How can a small protein cover a long stretch of largely nonpolar helical surface while accommodating the charged side chains scattered along it? That is the problem posed by this site on a bacterial four-helix bundle protein. The binder has 69 residues and meets the site with two helices and some loop residues. All structures and effects on binding here are computed judgments, not measurements.

Target sequence: MPKNQTAKVIGNQLLRCGTSVGANYRASCRAKSPADFIAKMAIVEEECDESIYWMELIAEAGLMNEKRLTDLKNEANEILSMVVASIKTARSRK

Starting binder, the first working design: PSITEEAREEREEGRKEQREIRKEALEAFQRAGDDDDDDPEVRREFLAVLWYDLILFAAIIALLVAELL

The predicted pose of the binder on its target:
């Protein structure tokens, strides 16, 4: 696949999301309060959801076959489910 | 007989098993969250599973972006 500016723009955004998810999850594990944990996990949720958007743009722009992205999008959705559950639980704890 | 087809099937089976592990961890975590005497071991296992998934997610993204560029 030839490299171009569109691939660089979208790819860099996807990479930012992927690294941000990891960094913010690590920060949530070191949170100093339930509120800090929830705030960091909310960022993880937002960045994970945004990564799906960039993957969809990669497919829409014809930069990669949609089937190449299906497993990664499924993984992102499973991560979102776990993240949402952790936030809900953290909000309900005393 | 296709060796590459067998390798693909083994990867797909491994993915199915990992999804089941995540599902079980999530269900256990949700059950523990409903209990005031929350079991920290269940929470620790859930967080470890999620951490592994996030590292793998980030690694796959990095490889995909490298292929794209």
């Amino acid at each position: 696949m030839p490299k171009n500016q569109t691939a660089k723009v979208i790819g860099n955004q996807l990479l930012r999301c992927g690294t941000s998810v990891g960094a913010n999850y690590r920060a949530s594990c070191r949170a100093k309060s339930p509120a800090d944990f929830i705030a960091k996990m909310a960022i993880v949720e937002e960045e994970c959801d945004e990564s799906i958007y960039w993957m969809e743009l990669i497919a829409e722009a014809g930069l990669m076959n949609e089937k190449r992205l299906t497993d990664l999008k499924n993984e992102a959705n499973e991560i979102l489910s776990m993240v949402v559950a952790s936030i809900k639980t953290a909000r309900s704890r005393k | 007989p296709s060796i590459t087809e067998e390798a693909r099937e083994e990867r797909e089976e491994g993915r199915k098993e990992q999804r089941e592990i995540r599902k079980e961890a999530l269900e256990a975590f949700q059950r523990a969250g409903d209990d005031d005497d929350d079991d920290p071991e269940v929470r620790r296992e859930f967080l470890a599973v999620l951490w592994y998934d996030l590292i793998l997610f980030a690694a796959i993204i990095a490889l995909l972006v490298a292929e794209l560029l």

## Variant 1

Would p.Arg19Leu and p.Leu69Ser disrupt binding?

Prediction: No, binding looks undisturbed, and the working design stays.

On the binder's first helix, Leu19 rests against target Glu78 as arginine does. At the binder's tip, Ser69 gives up leucine's contacts with target Ala7 and Lys8, which suggests that they contribute little.

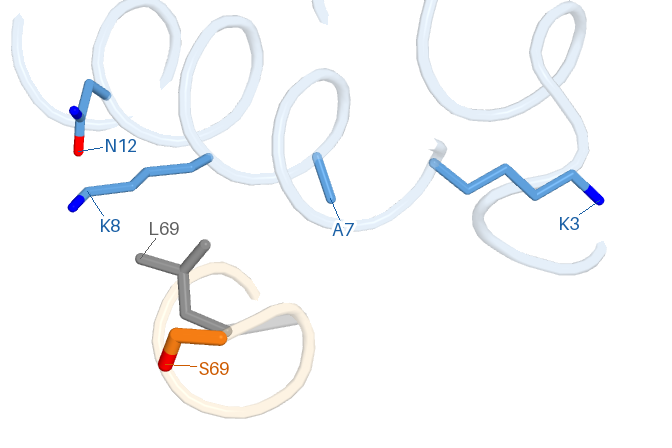
Binder p.Leu69Ser near target Ala7 and Lys8, with the old side chain gray, the new one orange and target residues blue. Here and below, any dashes link polar atoms that lie close in one sampled model; the text counts only contacts that most of the models share.

## Variant 2

Do p.Val49Leu and p.Phe57Ile weaken or strengthen binding?

Prediction: They weaken it, and neither is kept.

Both lie on the binder's second helix. Val49 only grazes target Met82, whereas Phe57 nestles among target Cys48, Leu72, Ala76 and Ile79. The variant cannot be placed reliably on the target. Isoleucine may be too small for that pocket, though Leu49 could share the blame.

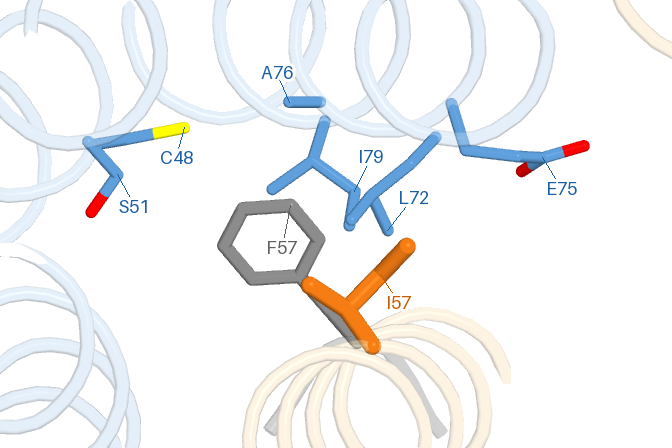
Binder p.Phe57Ile among target Cys48, Leu72, Ala76 and Ile79.

## Variant 3

Does the variant with p.Arg43Lys and p.Leu50Asp represent an improvement in binding?

Prediction: No, a regression, so it is set aside.

The variant's position on the target is uncertain. Lys43 keeps a positive charge where the binder's arginine already sits close to target Arg93. The likelier problem is Asp50, which puts a carboxylate, costly to strip of water, where leucine lies against target Tyr25 and Met82.

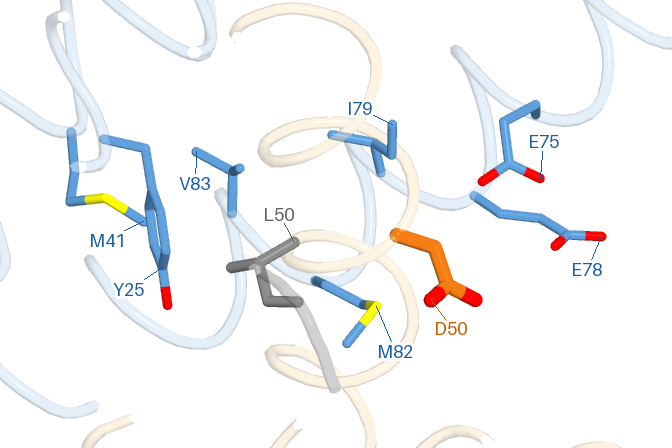
Binder p.Leu50Asp, laid onto the earlier design's pose, near target Tyr25, Ile79 and Met82.

## Variant 4

If a variant with p.Arg22Lys and p.Phe57Trp were built, would it beat the working design at binding?

Prediction: Most likely, by a wide margin. It becomes the working design.

Binder Lys22 preserves arginine's salt bridges to target Glu75 and Glu78 and its contact with Met82. Trp57 retains phenylalanine's partners, adds target Val21, Ser51 and Glu75, and hydrogen-bonds to the backbone of target Leu72. A larger ring with an NH donor plausibly explains the gain, although it is not tested alone.

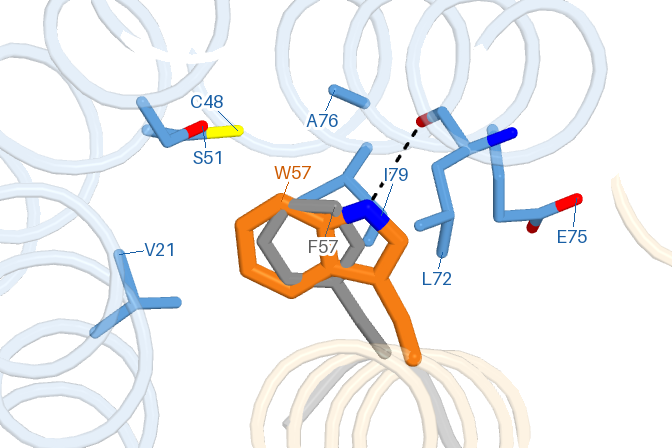
Binder p.Phe57Trp among target Val21, Cys48, Ser51, Leu72 and Ile79.

## Variant 5

Do p.Arg19Gln and p.Ile61Lys push affinity up or down?

Prediction: Sharply down, and both are dropped.

No dependable binding arrangement emerges. Binder position 19 has already accepted leucine, so suspicion falls on position 61 in the second helix. Isoleucine there meets target Leu14 and Leu72, neighbors that offer nothing to offset lysine's charge.

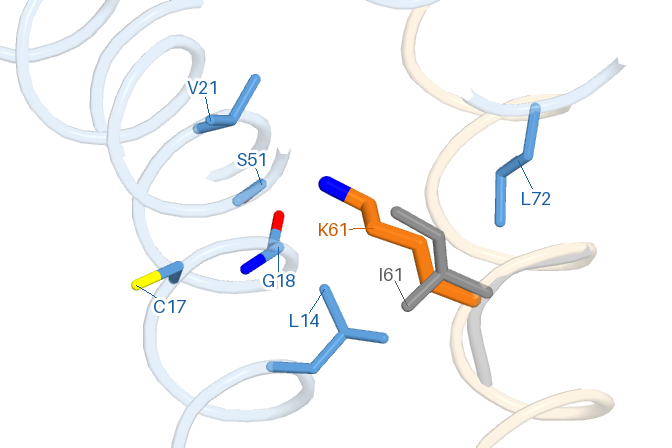
Binder p.Ile61Lys near target Leu14 and Leu72.

## Variant 6

Would p.Arg15Ala and p.Leu69Ile disrupt binding?

Prediction: No, it looks much the same, and the working design stands.

Binder Arg15 has no lasting target contact in the working design, and neither does alanine. Ile69 still touches target Lys8 but lets go of Ala7. Both positions appear peripheral.

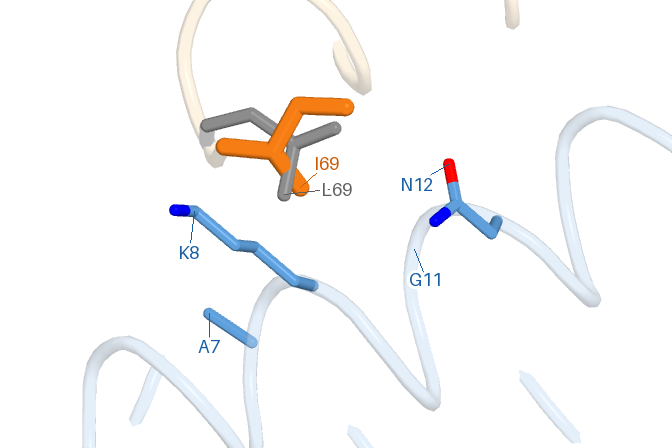
Binder p.Leu69Ile beside target Ala7 and Lys8.

## Variant 7

Do p.Asp53Gly and p.Ala58Pro weaken or strengthen binding?

Prediction: They weaken it greatly and are not carried forward.

Binder Asp53 lies against the like-charged target Glu75, and Ala58 just brushes target Gly18. Removing that repulsion might seem helpful, but the variant finds no convincing fit. Glycine loosens helices and proline breaks their backbone hydrogen bonding, so the pair may distort the helix carrying binder Trp57.

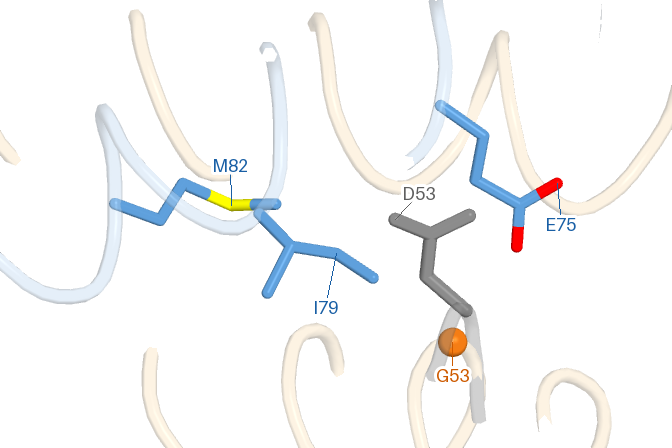
Binder p.Asp53Gly near target Glu75, Ile79 and Met82.

## Variant 8

Does the variant with p.Leu26Ala and p.Leu68Gly improve binding?

Prediction: No, it is a large regression, and the working design remains.

Binder Leu26, on the first helix, touches target Met82. Binder Leu68, ending the second, fits among target Ala7, Ile58, Leu63 and Met64. Shrinking both leaves the docking in doubt, probably because nonpolar surface disappears at widely separated points. Their shares of the loss cannot be separated.

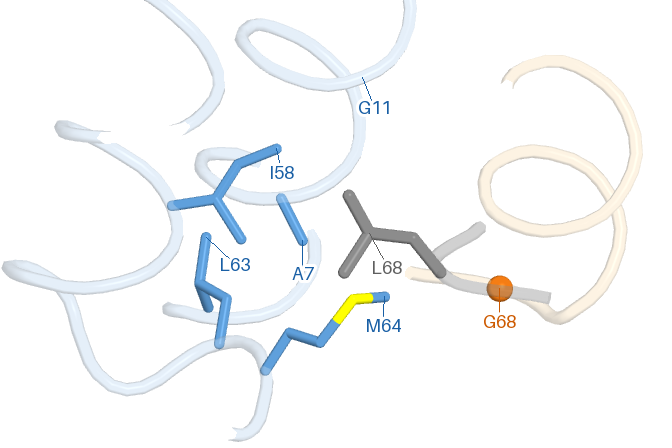
Binder p.Leu68Gly near target Ala7, Ile58, Leu63 and Met64.

## Variant 9

Would a variant with p.Phe29Tyr and p.Leu54Ile outdo the working design at binding?

Prediction: Most likely, yes. Both changes enter the working design.

Binder Tyr29 keeps phenylalanine's contacts with target Ser86 and Thr89, while Ile54 keeps leucine's with target Val21, Tyr25 and Ile79. Binder Trp57 now also reaches target Gly18. A subtle adjustment in fit is possible, but the contacts do not clearly explain the gain.

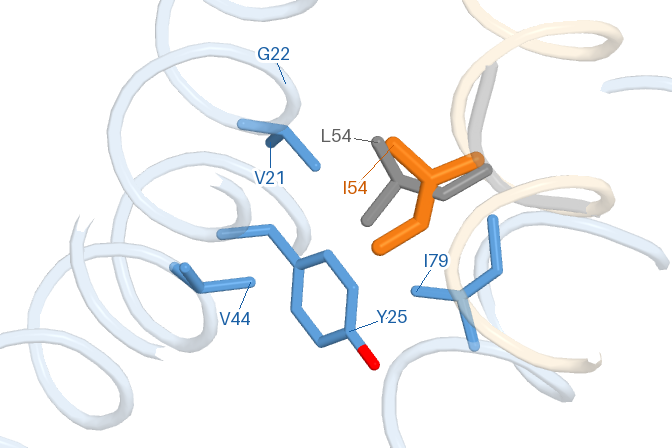
Binder p.Leu54Ile beside target Val21, Tyr25 and Ile79.

## Variant 10

Which way do p.Leu26Phe and p.Leu69Gln push affinity?

Prediction: Up, and this variant becomes the working design.

Binder Phe26 spreads across target Ser81, Met82 and Ala85, where leucine reaches only Met82. Gln69 retains target Lys8 but loses Ala7. Since other replacements at the binder's tip make little apparent difference, the broad ring at position 26 is the likelier contributor.

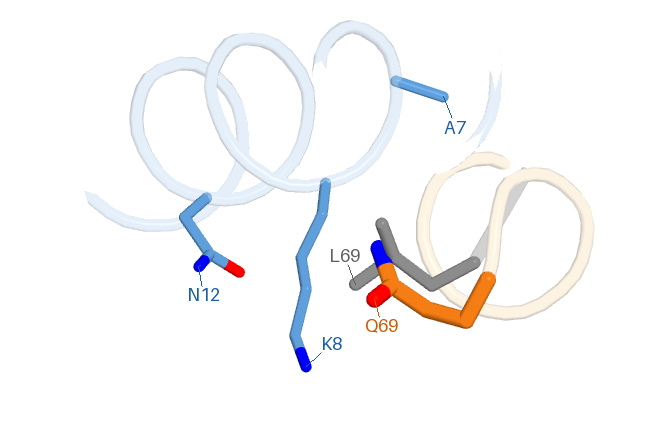
Binder p.Leu69Gln beside target Ala7 and Lys8.

## Variant 11

Would p.Tyr29Lys and p.Leu50Phe disrupt binding?

Prediction: Yes, severely, so neither is kept.

Binder Lys29 loses tyrosine's hold on target Ser86 and Thr89. Phe50 still meets target Tyr25 and Met82 but no longer Ile79, and binder Phe26 slips away from Met82. The loss may combine a missing ring at one position with an overcrowding ring at the other.

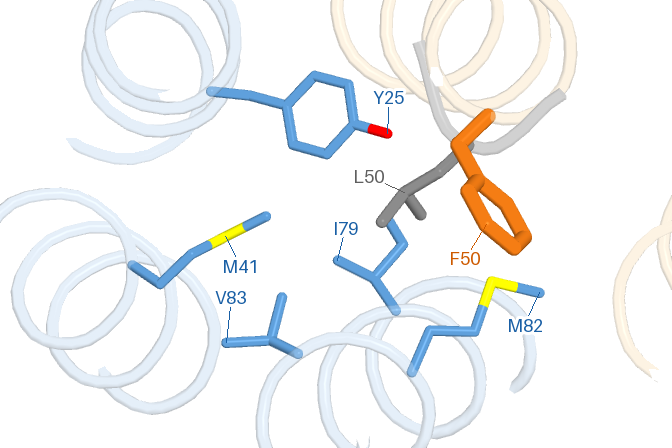
Binder p.Leu50Phe near target Tyr25, Ile79 and Met82.

## Variant 12

Do p.Phe26Gln and p.Tyr29Asn weaken or strengthen binding?

Prediction: They weaken it, leaving the working design in place.

Binder Gln26 keeps target Met82 but loses Ser81 and Ala85. Asn29 merely skims target Ala85 and Thr89, where tyrosine lies firmly against Ser86 and Thr89. Although this patch has hydroxyl groups, amides seem to cover it less well than flat rings.

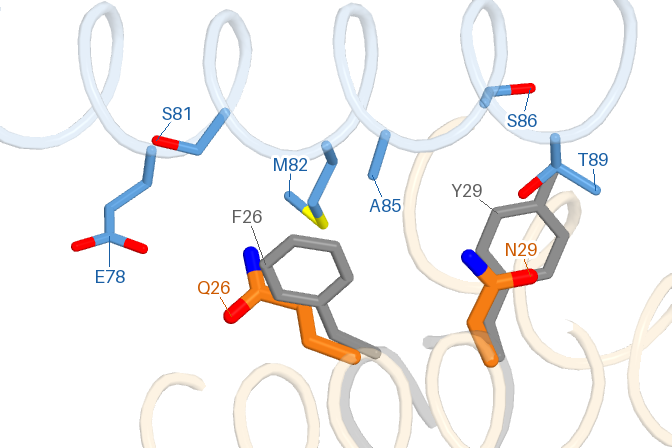
Binder p.Phe26Gln and p.Tyr29Asn along target Ser81, Met82, Ala85, Ser86 and Thr89.

## Variant 13

Does the variant with p.Arg43Glu and p.Leu47Phe represent an improvement in binding?

Prediction: Yes, an improvement, and it becomes the working design.

Early in the binder's second helix, Arg43 only brushes target Phe37, whereas Glu43 forms a salt bridge with target Arg93. Phe47 preserves the backbone hydrogen bond involving target Tyr25 and adds close contact with Tyr25, Phe37 and Ser86. Complementary charge and fuller packing may both help.

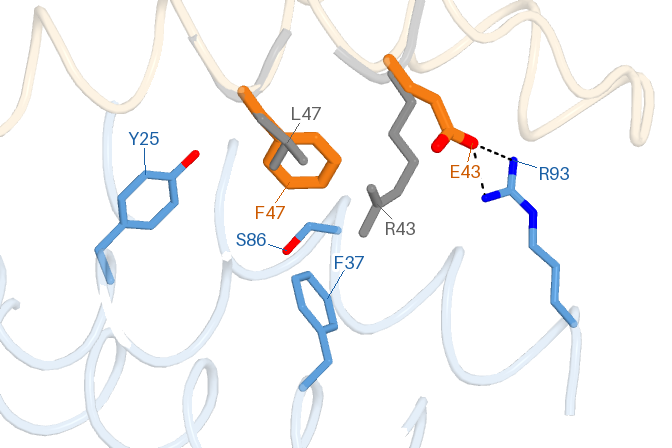
Binder p.Leu47Phe and p.Arg43Glu with target Tyr25, Phe37, Ser86 and Arg93.

## Variant 14

If built, would a variant with p.Asp38Tyr and p.Phe47Met bind better than the working design?

Prediction: Probably not; they would be about even, so the working design stays.

In the binder's loop, Tyr38 leans against target Arg93 in place of aspartate's salt bridge, perhaps tolerable because binder Glu43 still pairs with that arginine. Met47 loses target Ser86 but retains Tyr25, Phe37 and the hydrogen bond, suggesting that a flexible nonpolar chain can stand in for the ring.

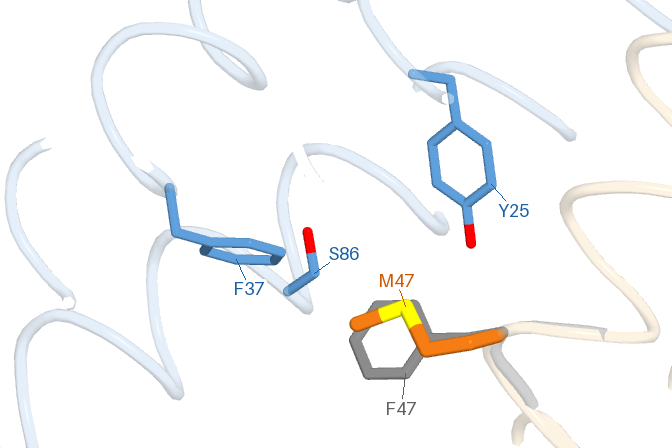
Binder p.Phe47Met near target Tyr25, Phe37 and Ser86.

## Variant 15

Do p.Phe26Leu and p.Tyr29Val move affinity up or down?

Prediction: Down, and the variant is set aside.

Binder Leu26 touches target Ser81 and Met82 but falls short of Ala85. Val29 exchanges tyrosine's contacts with target Ala85, Ser86 and Thr89 for a backbone hydrogen bond with Thr89. Nonpolar character alone seems insufficient here, and the breadth of the rings probably matters.

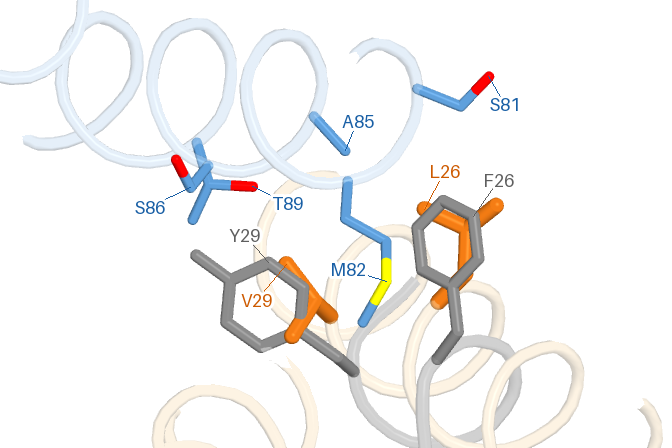
Binder p.Phe26Leu and p.Tyr29Val along target Ser81, Met82, Ala85, Ser86 and Thr89.

## Variant 16

Would p.Asp53Arg and p.Glu67Ala disrupt binding?

Prediction: Yes, binding suffers, and neither change is kept.

Binder Arg53 turns aspartate's repulsion from target Glu75 and Glu78 into salt bridges. However, binder Lys22 loses its own bridges to them and its contact with target Met82, while Ala67 forfeits glutamate's bridge to target Arg68. Arginine appears to displace an existing partner, though either change could account for the decline.

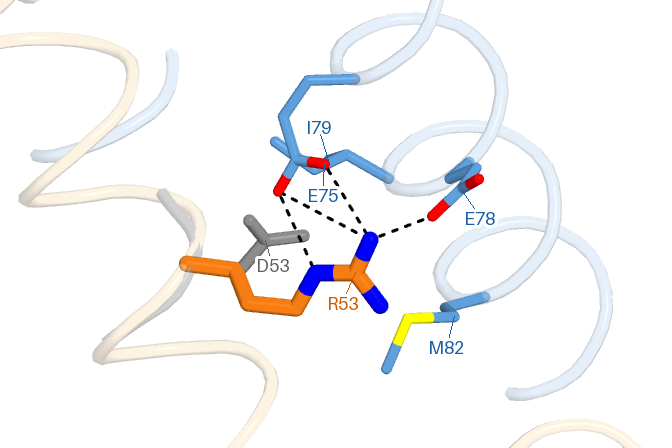
Binder p.Asp53Arg near target Glu75, Glu78 and Met82.

## The final design

Variant 13 is the best overall, with a confidently modeled interface and far better predicted binding than the start. It carries p.Arg22Lys, p.Leu26Phe, p.Phe29Tyr, p.Arg43Glu, p.Leu47Phe, p.Leu54Ile, p.Phe57Trp and p.Leu69Gln.

Final sequence: PSITEEAREEREEGRKEQREIKKEAFEAYQRAGDDDDDDPEVEREFFAVLWYDIILWAAIIALLVAELQ

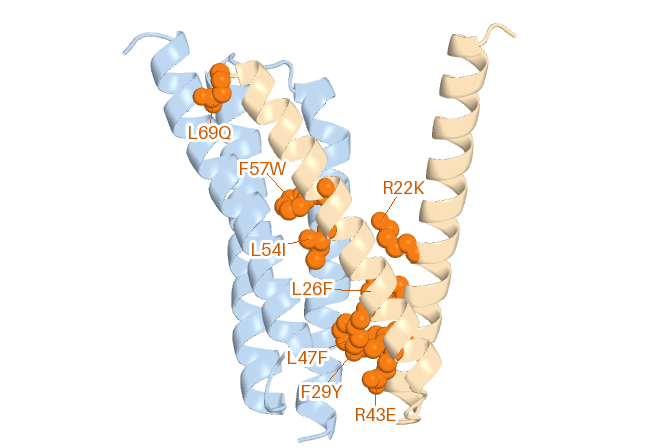
The whole final complex, with the target pale blue, the binder pale orange and side chains that differ from the start as orange spheres.

## What this target wants

The predictions favor a nonpolar strip along the binder's second helix, centered on tryptophan at position 57, which fills the pocket around target Cys48, Leu72 and Ile79 and hydrogen-bonds to its backbone. Aliphatic side chains at binder positions 50, 54, 61 and 68 extend that strip, and phenylalanine or methionine suits position 47 beside target Tyr25 and Phe37. On the first helix, aromatic rings at 26 and 29 are favored for covering the target from Ser81 to Thr89.

The favored designs pair binder Lys22 with target Glu75 and Glu78, Glu43 with target Arg93, and Glu67 with target Arg68. Binder positions 15, 19 and 69 appear forgiving.

Because every change comes paired with another, the cautions are inferences. The predictions argue against charges at binder positions 50 and 61, smaller side chains at 26, 29, 57 and 68, extra bulk at 50, glycine or proline within the second helix, and a new positive charge that competes for glutamates already paired.